# Nanobody design against a bacterial CYTH domain-containing protein

This site on a bacterial CYTH domain-containing protein mixes nonpolar side chains with arginines and glutamates. A binder has to cover the greasy surface without stripping water from charged groups that it cannot pair.

Target sequence: MPNTFDAVPEGAHERSTAFLAVDAPQERLEQVMDEAGLHRGSLREQDGYTIPFREGGVLRIRVVEGDDQGRTGLEFTADGPTVERLEHIKQVAGEEVGASLGRSESLTWQPVD

Starting nanobody: QVQLQESGGGLVQAGGSLRLSCAASGRIDDDYYVGWFRQAPGKEREFVAAVVVSDDSTYYADSVKGRFTISRDNAKNTVFLQMNSLKPEDTAVYYCAGLELFDGRMSGNGEDYWGKGTQVTVSS

Backbone model:
Amino acid sequence: MPNTFDAVPEGAHERSTAFLAVDAPQERLEQVMDEAGLHRGSLREQDGYTIPFREGGVLRIRVVEGDDQGRTGLEFTADGPTVERLEHIKQVAGEEVGASLGRSESLTWQPVD
Amino acid sequence: QVQLQESGGGLVQAGGSLRLSCAASGRIDDDYYVGWFRQAPGKEREFVAAVVVSDDSTYYADSVKGRFTISRDNAKNTVFLQMNSLKPEDTAVYYCAGLELFDGRMSGNGEDYWGKGTQVTVSS
Repeated sequence: MPNTFDAVPEGAHERSTAFLAVDAPQERLEQVMDEAGLHRGSLREQDGYTIPFREGGVLRIRVVEGDDQGRTGLEFTADGPTVERLEHIKQVAGEEVGASLGRSESLTWQPVD
Repeated sequence: QVQLQESGGGLVQAGGSLRLSCAASGRIDDDYYVGWFRQAPGKEREFVAAVVVSDDSTYYADSVKGRFTISRDNAKNTVFLQMNSLKPEDTAVYYCAGLELFDGRMSGNGEDYWGKGTQVTVSS
């Protein structure tokens, strides 16, 4: 029997991640959220925030403290329904984080399957 | 002004199920999501599940994925949260909220709508 969900290809959504190494990542995340004005429209979770975008996609920010790779910092996951929406989310994340933390460099993103 | 009213909370054994309802007194704009948040004593309020008004996209906190399902009945302006496989960690006051989606510019243009909350207690 046909099933339209079987026709949805892998990569019907686009996902990238970035990691920002920072000390005291929980406190740093709250600073970013406050200074970037991201609290409104954001969804607080136990270890971070999820930020759904009006025109599609989501940005997730998670506190990482001593994971399997020994990393400490903030992990960003951008997930868009299209490449264009993914790139917009990545741009917003980089601009707001950079402005909030006083850094001039963009986040370094890696694609995820 | 839209008002949100929760119902369906109560006491349930671990492994059990509950269904929460959130009735809205009027239409919520397409630029909003309606969702559930919870707060346990001594903890920050946290996101549980949300549905986007315009396209019914859904989002879940990692802690509830696979166990909770959010759904909507547009004819009645009602949002539901089906909670299965409940754990004592799910014990909290559950709030229904209507919140404006992020648009890349965080000016506070829209109103937030919050219910009064309903208690969910999961016993071991």

All structures and outcomes here come from computation, not from experiment. Numbering runs sequentially along each chain and follows no antibody scheme. Every swap is in the binder, and each mutant is compared with the parent, the best design so far.

Mutant 1. F102N and E111Y change CDR3. Phe102 rests against target Leu38, Ile51, Phe53 and Val92 and shares a backbone hydrogen bond with target Arg54, while Glu111 grazes target Arg40. The resulting nanobody is predicted to bind more loosely than the parent, and both swaps are dropped. No reliable pose emerges. Polar asparagine probably suits that nonpolar patch poorly, though either swap could be responsible.

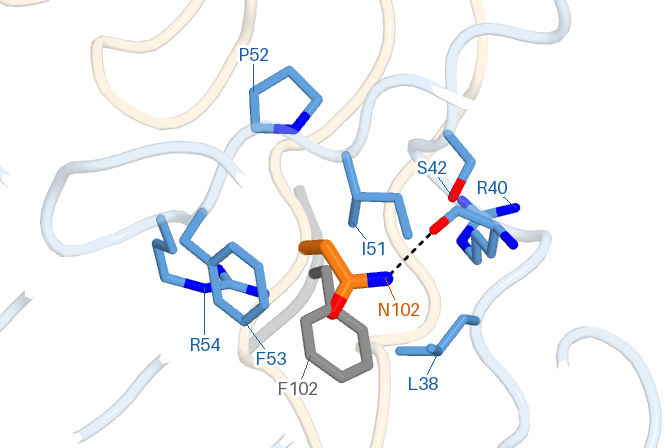
F102N is shown with the old side chain gray, the new one orange and target residues blue, including Leu38, Ile51 and Phe53. Only one of the repeated predictions is pictured each time, with dashes for its possible hydrogen bonds; the discussion ignores those that don't recur across predictions.

Mutant 2. D31Q removes a CDR1 salt bridge to target Arg54, and S107W enlarges a CDR3 serine that brushes target Arg40. In simulations, this mutant is predicted to bind about as favorably as the parent, which stays. Gln31 hardly reaches Arg54, while Trp107 lies against target Leu38, Arg40 and Gly41 and hydrogen-bonds to the backbone of target Gly37. Gains and losses may cancel.

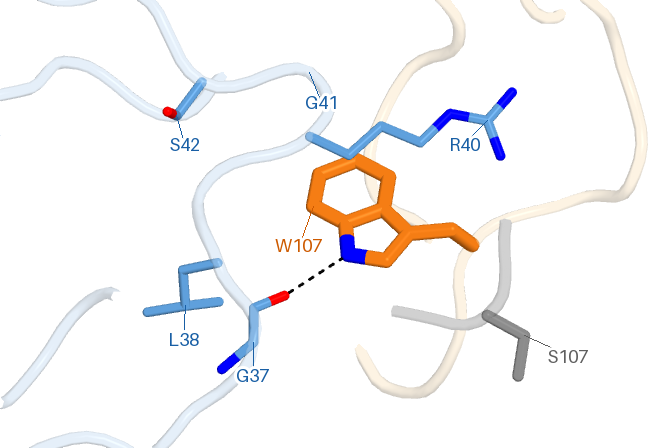
S107W is shown near target Gly37, Leu38 and Arg40, with the old binder laid onto the new pose.

Mutant 3. T58I replaces a CDR2 threonine with no lasting target contact. In silico, it should leave affinity essentially unaltered, so the parent stays. Ile58 only skims target Ala7, apparently burying too little surface to matter.

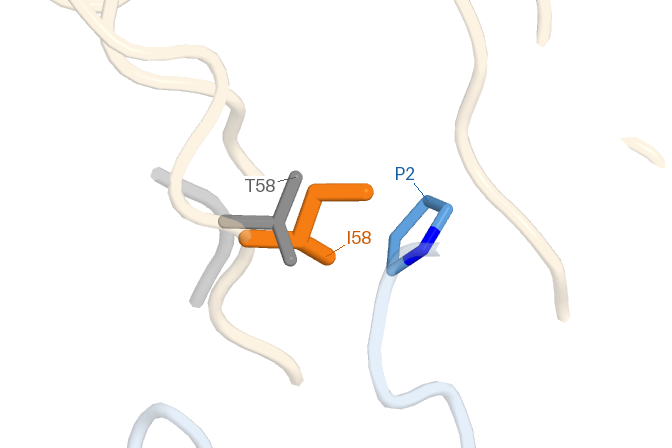
T58I is shown near target Pro2.

Mutant 4. S107G removes the serine side chain near target Arg40. Given this swap, the model expects roughly unaltered binding, and the parent stays. Gly107 keeps the same faint contact, suggesting that the hydroxyl contributes little.

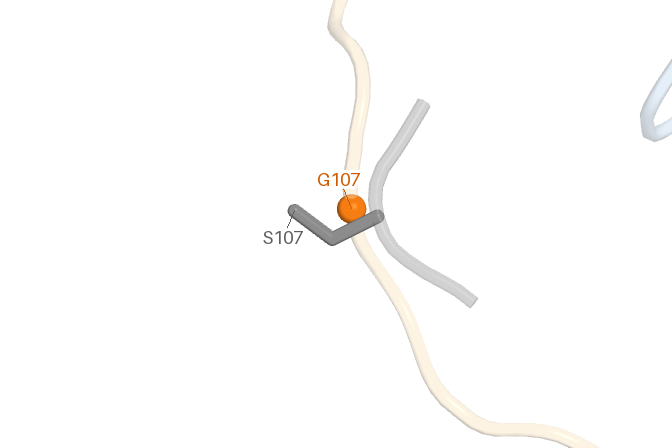
S107G is shown, with no target residue close enough to draw.

Mutant 5. Y59I replaces a CDR2 ring lying on target Pro52 and Val58, and G104D adds an acid at a CDR3 position with no steady contact. The result is a tighter predicted binder and becomes the parent. Ile59 meets target Phe5, Leu43 and Pro52, while Asp104 hydrogen-bonds to His88 and touches Val92 in a helical part of the target. Better nonpolar fit and a new polar anchor may both help.

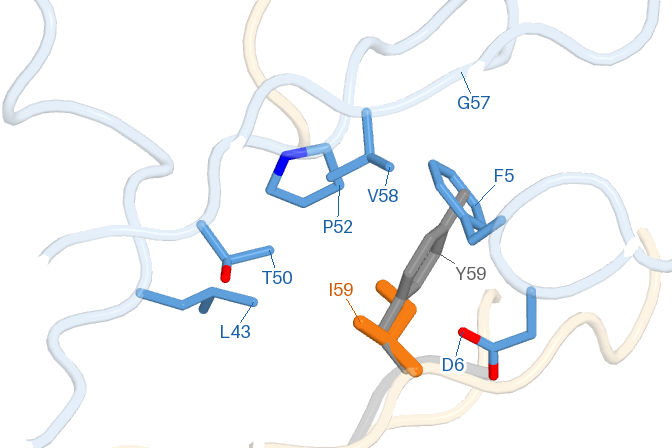
Y59I is shown among target Phe5, Leu43, Pro52 and Val58.

Mutant 6. T58I, F102M, G108P and N109E come together. Thr58 skims the target's N-terminal segment, Phe102 sits on target Leu38, Ile51 and Phe53, and binder Gly108 and Asn109 have no steady partners. In simulations, this mutant is predicted to bind more favorably than the parent, and all four swaps carry forward. Met102 contacts target Gly41, Ile51 and Phe53 with its backbone bonds intact. Pro108 leans on target Arg40, which Glu109 grazes, and binder Asp104 trades its bond to target His88 for a salt bridge to target Arg85. Flexible methionine may fit the patch while proline steadies the loop, but no single swap can be credited.

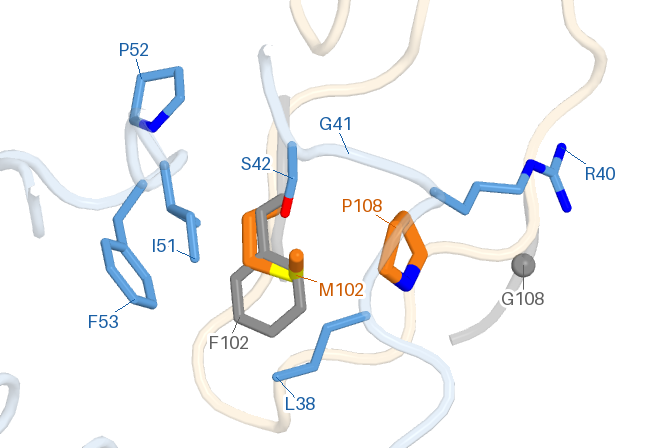
F102M and G108P are shown with target Arg40, Gly41, Ile51 and Phe53.

Mutant 7. I58V shortens a side chain that brushes target Asn3 and Phe5, and G110P replaces a CDR3 glycine whose backbone hydrogen-bonds to target Arg40. In silico, the pair should lower affinity sharply, and it is discarded. The complex cannot be placed with confidence. Proline may forbid a backbone shape that glycine allows, although its effect is not isolated.

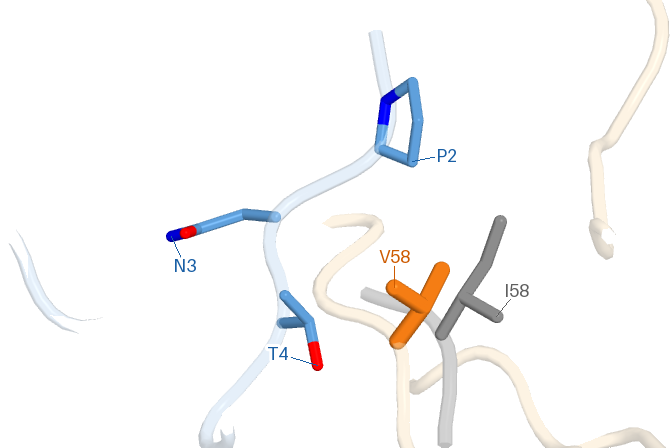
I58V is shown beside target Pro2, Asn3 and Thr4.

Mutant 8. I59F and L101A alter residues that both touch target Pro52. Ile59 also meets target Phe5 and Leu43, and Leu101, in CDR3, meets target Arg54. The model expects greatly diminished binding, so the parent stays. Phe59 lies on target Pro52 and Val58, as tyrosine did, and Ala101 reaches only Arg54. Poorer nonpolar packing around the proline is a plausible cause.

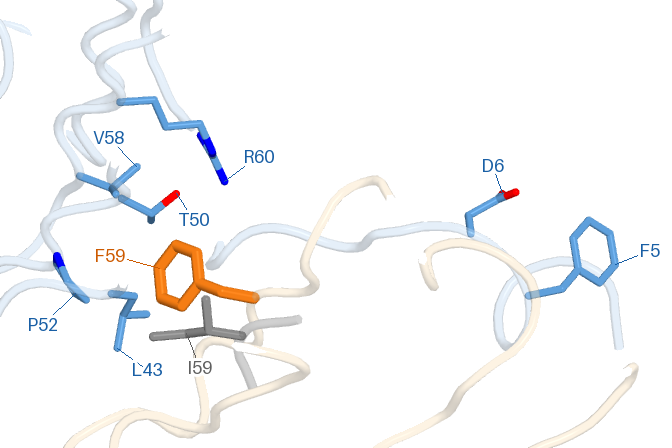
I59F is shown with target Phe5, Leu43, Pro52 and Val58.

Mutant 9. M106K puts a charge in place of a CDR3 methionine touching target Leu38, Ile51, Phe53, Val92 and Glu96. The resulting binder is predicted to be about as tight as the parent and is not adopted. Lys106 makes no lasting contact, while binder Asp103 gains a salt bridge to target Arg54. Either this compensates, or the methionine matters less than its contacts suggest.

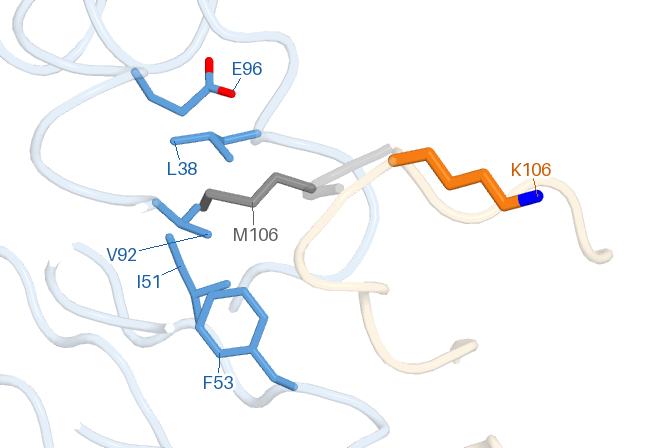
M106K is shown with target Leu38, Ile51, Phe53, Val92 and Glu96.

Mutant 10. S57V replaces a CDR2 serine hydrogen-bonded to the backbone of target Asn3, and M102Y changes the residue on target Gly41, Ile51 and Phe53. In simulations, this mutant is predicted to bind less favorably, and the parent stays. Val57 loses contact. Tyr102 covers target Leu38, Ile51 and Phe53, but the pose shifts and binder Asp104 loses its bridge to target Arg85. The cost may come from accommodating tyrosine's hydroxyl or from losing serine's.

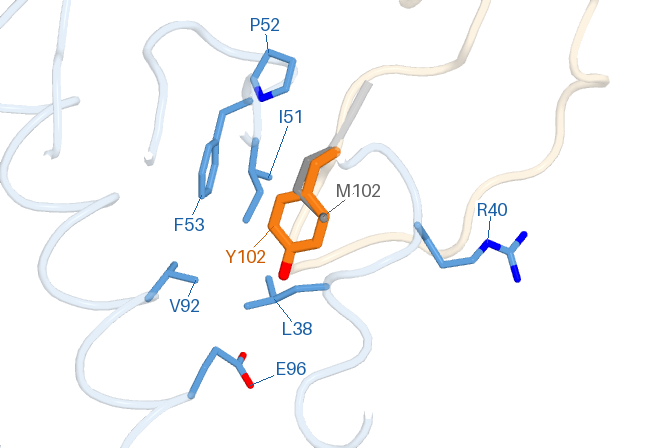
M102Y is shown among target Leu38, Ile51, Phe53 and Val92.

Mutant 11. D55P, I58R, I59V and M102Q are combined. Asp55 and Ile58 graze the target's N-terminal segment, Ile59 touches target Phe5, Leu43 and Pro52, and Met102 covers target Gly41, Ile51 and Phe53. In silico, the set should greatly lower affinity, and it is dropped. No dependable pose explains this, though a polar amide at binder position 102 is again a suspect.

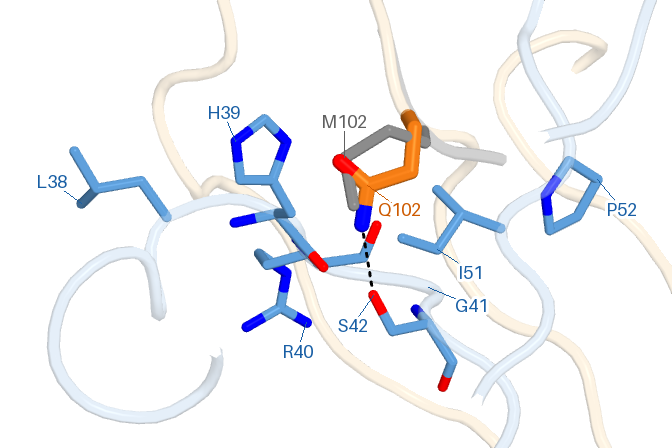
M102Q is shown near target Leu38, Gly41 and Ile51.

Mutant 12. L101P replaces the leucine on target Pro52 and Arg54, and G110D replaces the glycine bonded to target Arg40. Given these swaps, the model expects much weaker binding, so neither is kept. Asp110 forms a salt bridge with Arg40, but Pro101 loses target Pro52 and binder Asp104 loses its bridge to target Arg85. The new charge pair apparently cannot offset a disturbed CDR3.

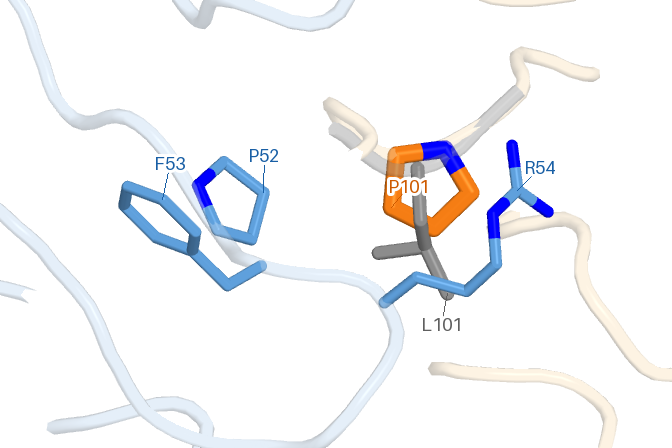
L101P is shown beside target Pro52, Phe53 and Arg54.

Mutant 13. Y33L replaces a CDR1 tyrosine lying against target Leu43 and Pro52. The result is predicted to be a far tighter binder and becomes the parent. Leu33 touches only Leu43, but in CDR3, Leu101 gains a backbone hydrogen bond and Asp103 a salt bridge to target Arg54, and Ser107 bonds to the backbone of target Gly37. Some contacts go, including those of binder Ile59 with target Phe5 and Leu43. The smaller side chain may let the neighboring loop settle better.

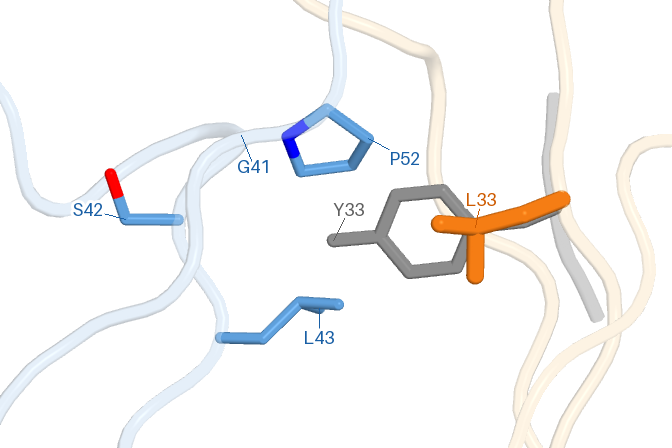
Y33L is shown with target Gly41, Ser42, Leu43 and Pro52.

Mutant 14. L33F, E100D, L101P and D103N come together. Leu33 touches target Leu43, Leu101 rests on target Pro52 and Arg54, and both binder acids pair with that arginine. In simulations, this mutant is expected to bind less favorably, and the parent stays. Phe33 reaches target Leu43 and Pro52, and Asp100 keeps the salt bridge, but Pro101 loses Pro52 and its hydrogen bond, and Asn103 cannot pair charges. A looser hold on target Arg54 and renewed bulk at binder position 33 may both contribute.

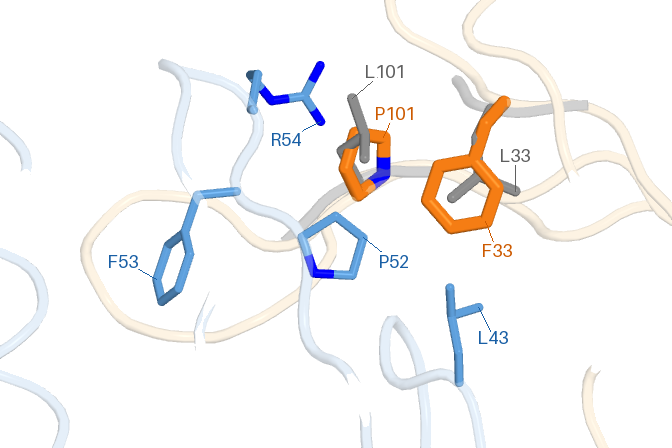
L101P and L33F are shown with target Leu43, Pro52, Phe53 and Arg54.

Mutant 15. I59Y restores the original tyrosine where isoleucine touches target Pro52. In silico, it should lower affinity, so isoleucine stays. Tyr59 adds contact with target Val58, yet target Arg54 loses its salt bridge to binder Glu100 and its hydrogen bond to binder Leu101. This lone swap suggests that the ring hinders CDR3 from seating.

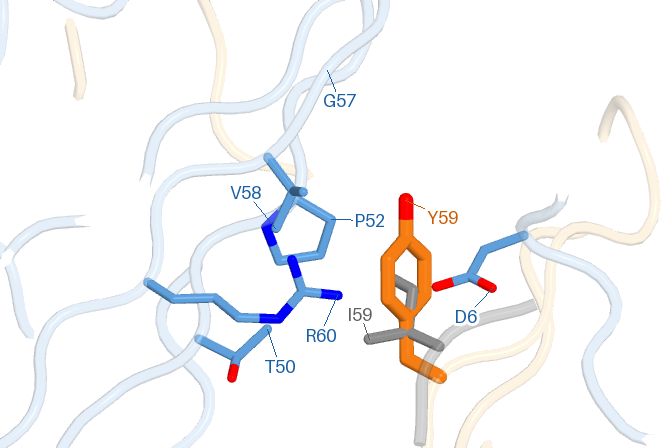
I59Y is shown near target Pro52, Val58 and Arg60.

Mutant 16. L101Q, D104N, P108W and G110Q all change CDR3. Leu101 engages target Pro52 and Arg54, Asp104 bonds to target Arg85 and His88, and the binder backbone at Pro108 and Gly110 bonds to target Arg40. The model expects greatly diminished binding, and the parent stays. Gln101 touches only target Arg54, Asn104 grazes target His88 and Val92, and Trp108 and Gln110 lose steady contact. Several anchors go at once, so the blame is probably shared.

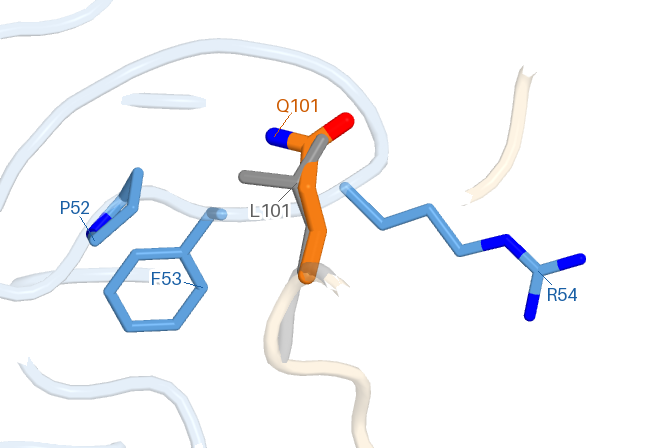
L101Q is shown beside target Pro52, Phe53 and Arg54.

The best design overall is mutant 13, which carries Y33L, T58I, Y59I, F102M, G104D, G108P and N109E. It is predicted to bind far better than the starting nanobody, with a confidently modelled interface.

Final sequence: QVQLQESGGGLVQAGGSLRLSCAASGRIDDDYLVGWFRQAPGKEREFVAAVVVSDDSIIYADSVKGRFTISRDNAKNTVFLQMNSLKPEDTAVYYCAGLELMDDRMSPEGEDYWGKGTQVTVSS

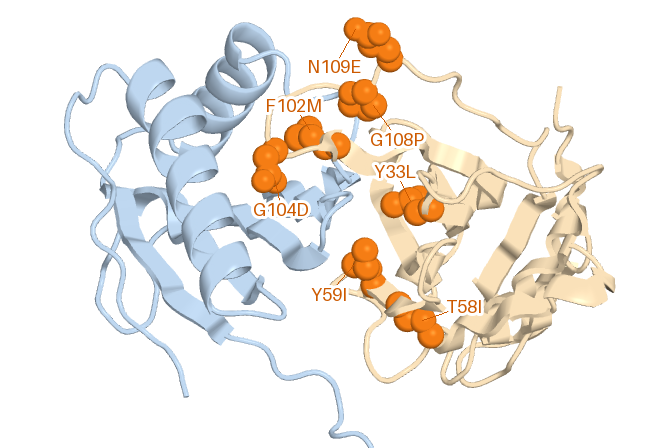
The final complex is shown with the target pale blue, the binder pale orange and side chains that differ from the start as orange spheres.

The predictions favor aliphatic side chains over rings at binder positions 33 and 59, with leucine on target Leu43 and isoleucine on target Pro52. Single swaps support both choices. Combined swaps point, less certainly, to Leu101 across target Pro52 and Arg54, a nonpolar residue such as Met102 on target Ile51 and Phe53, and Pro108 and Gly110 beside target Arg40.

Around this core, the favored design meets arginines with acids: binder Asp31, Glu100 and Asp103 pair with target Arg54, Asp104 with target Arg85, and Asp112 with target Arg40. Binder framework residues Phe37 and Phe47 cover target Leu43, though no swap tests them. The predictions argue against rings at binder positions 33 and 59 and, more tentatively, against polar residues at 102 or replacing Leu101 or Gly110. They favor a well-seated CDR3 over extra contact from a bulkier side chain.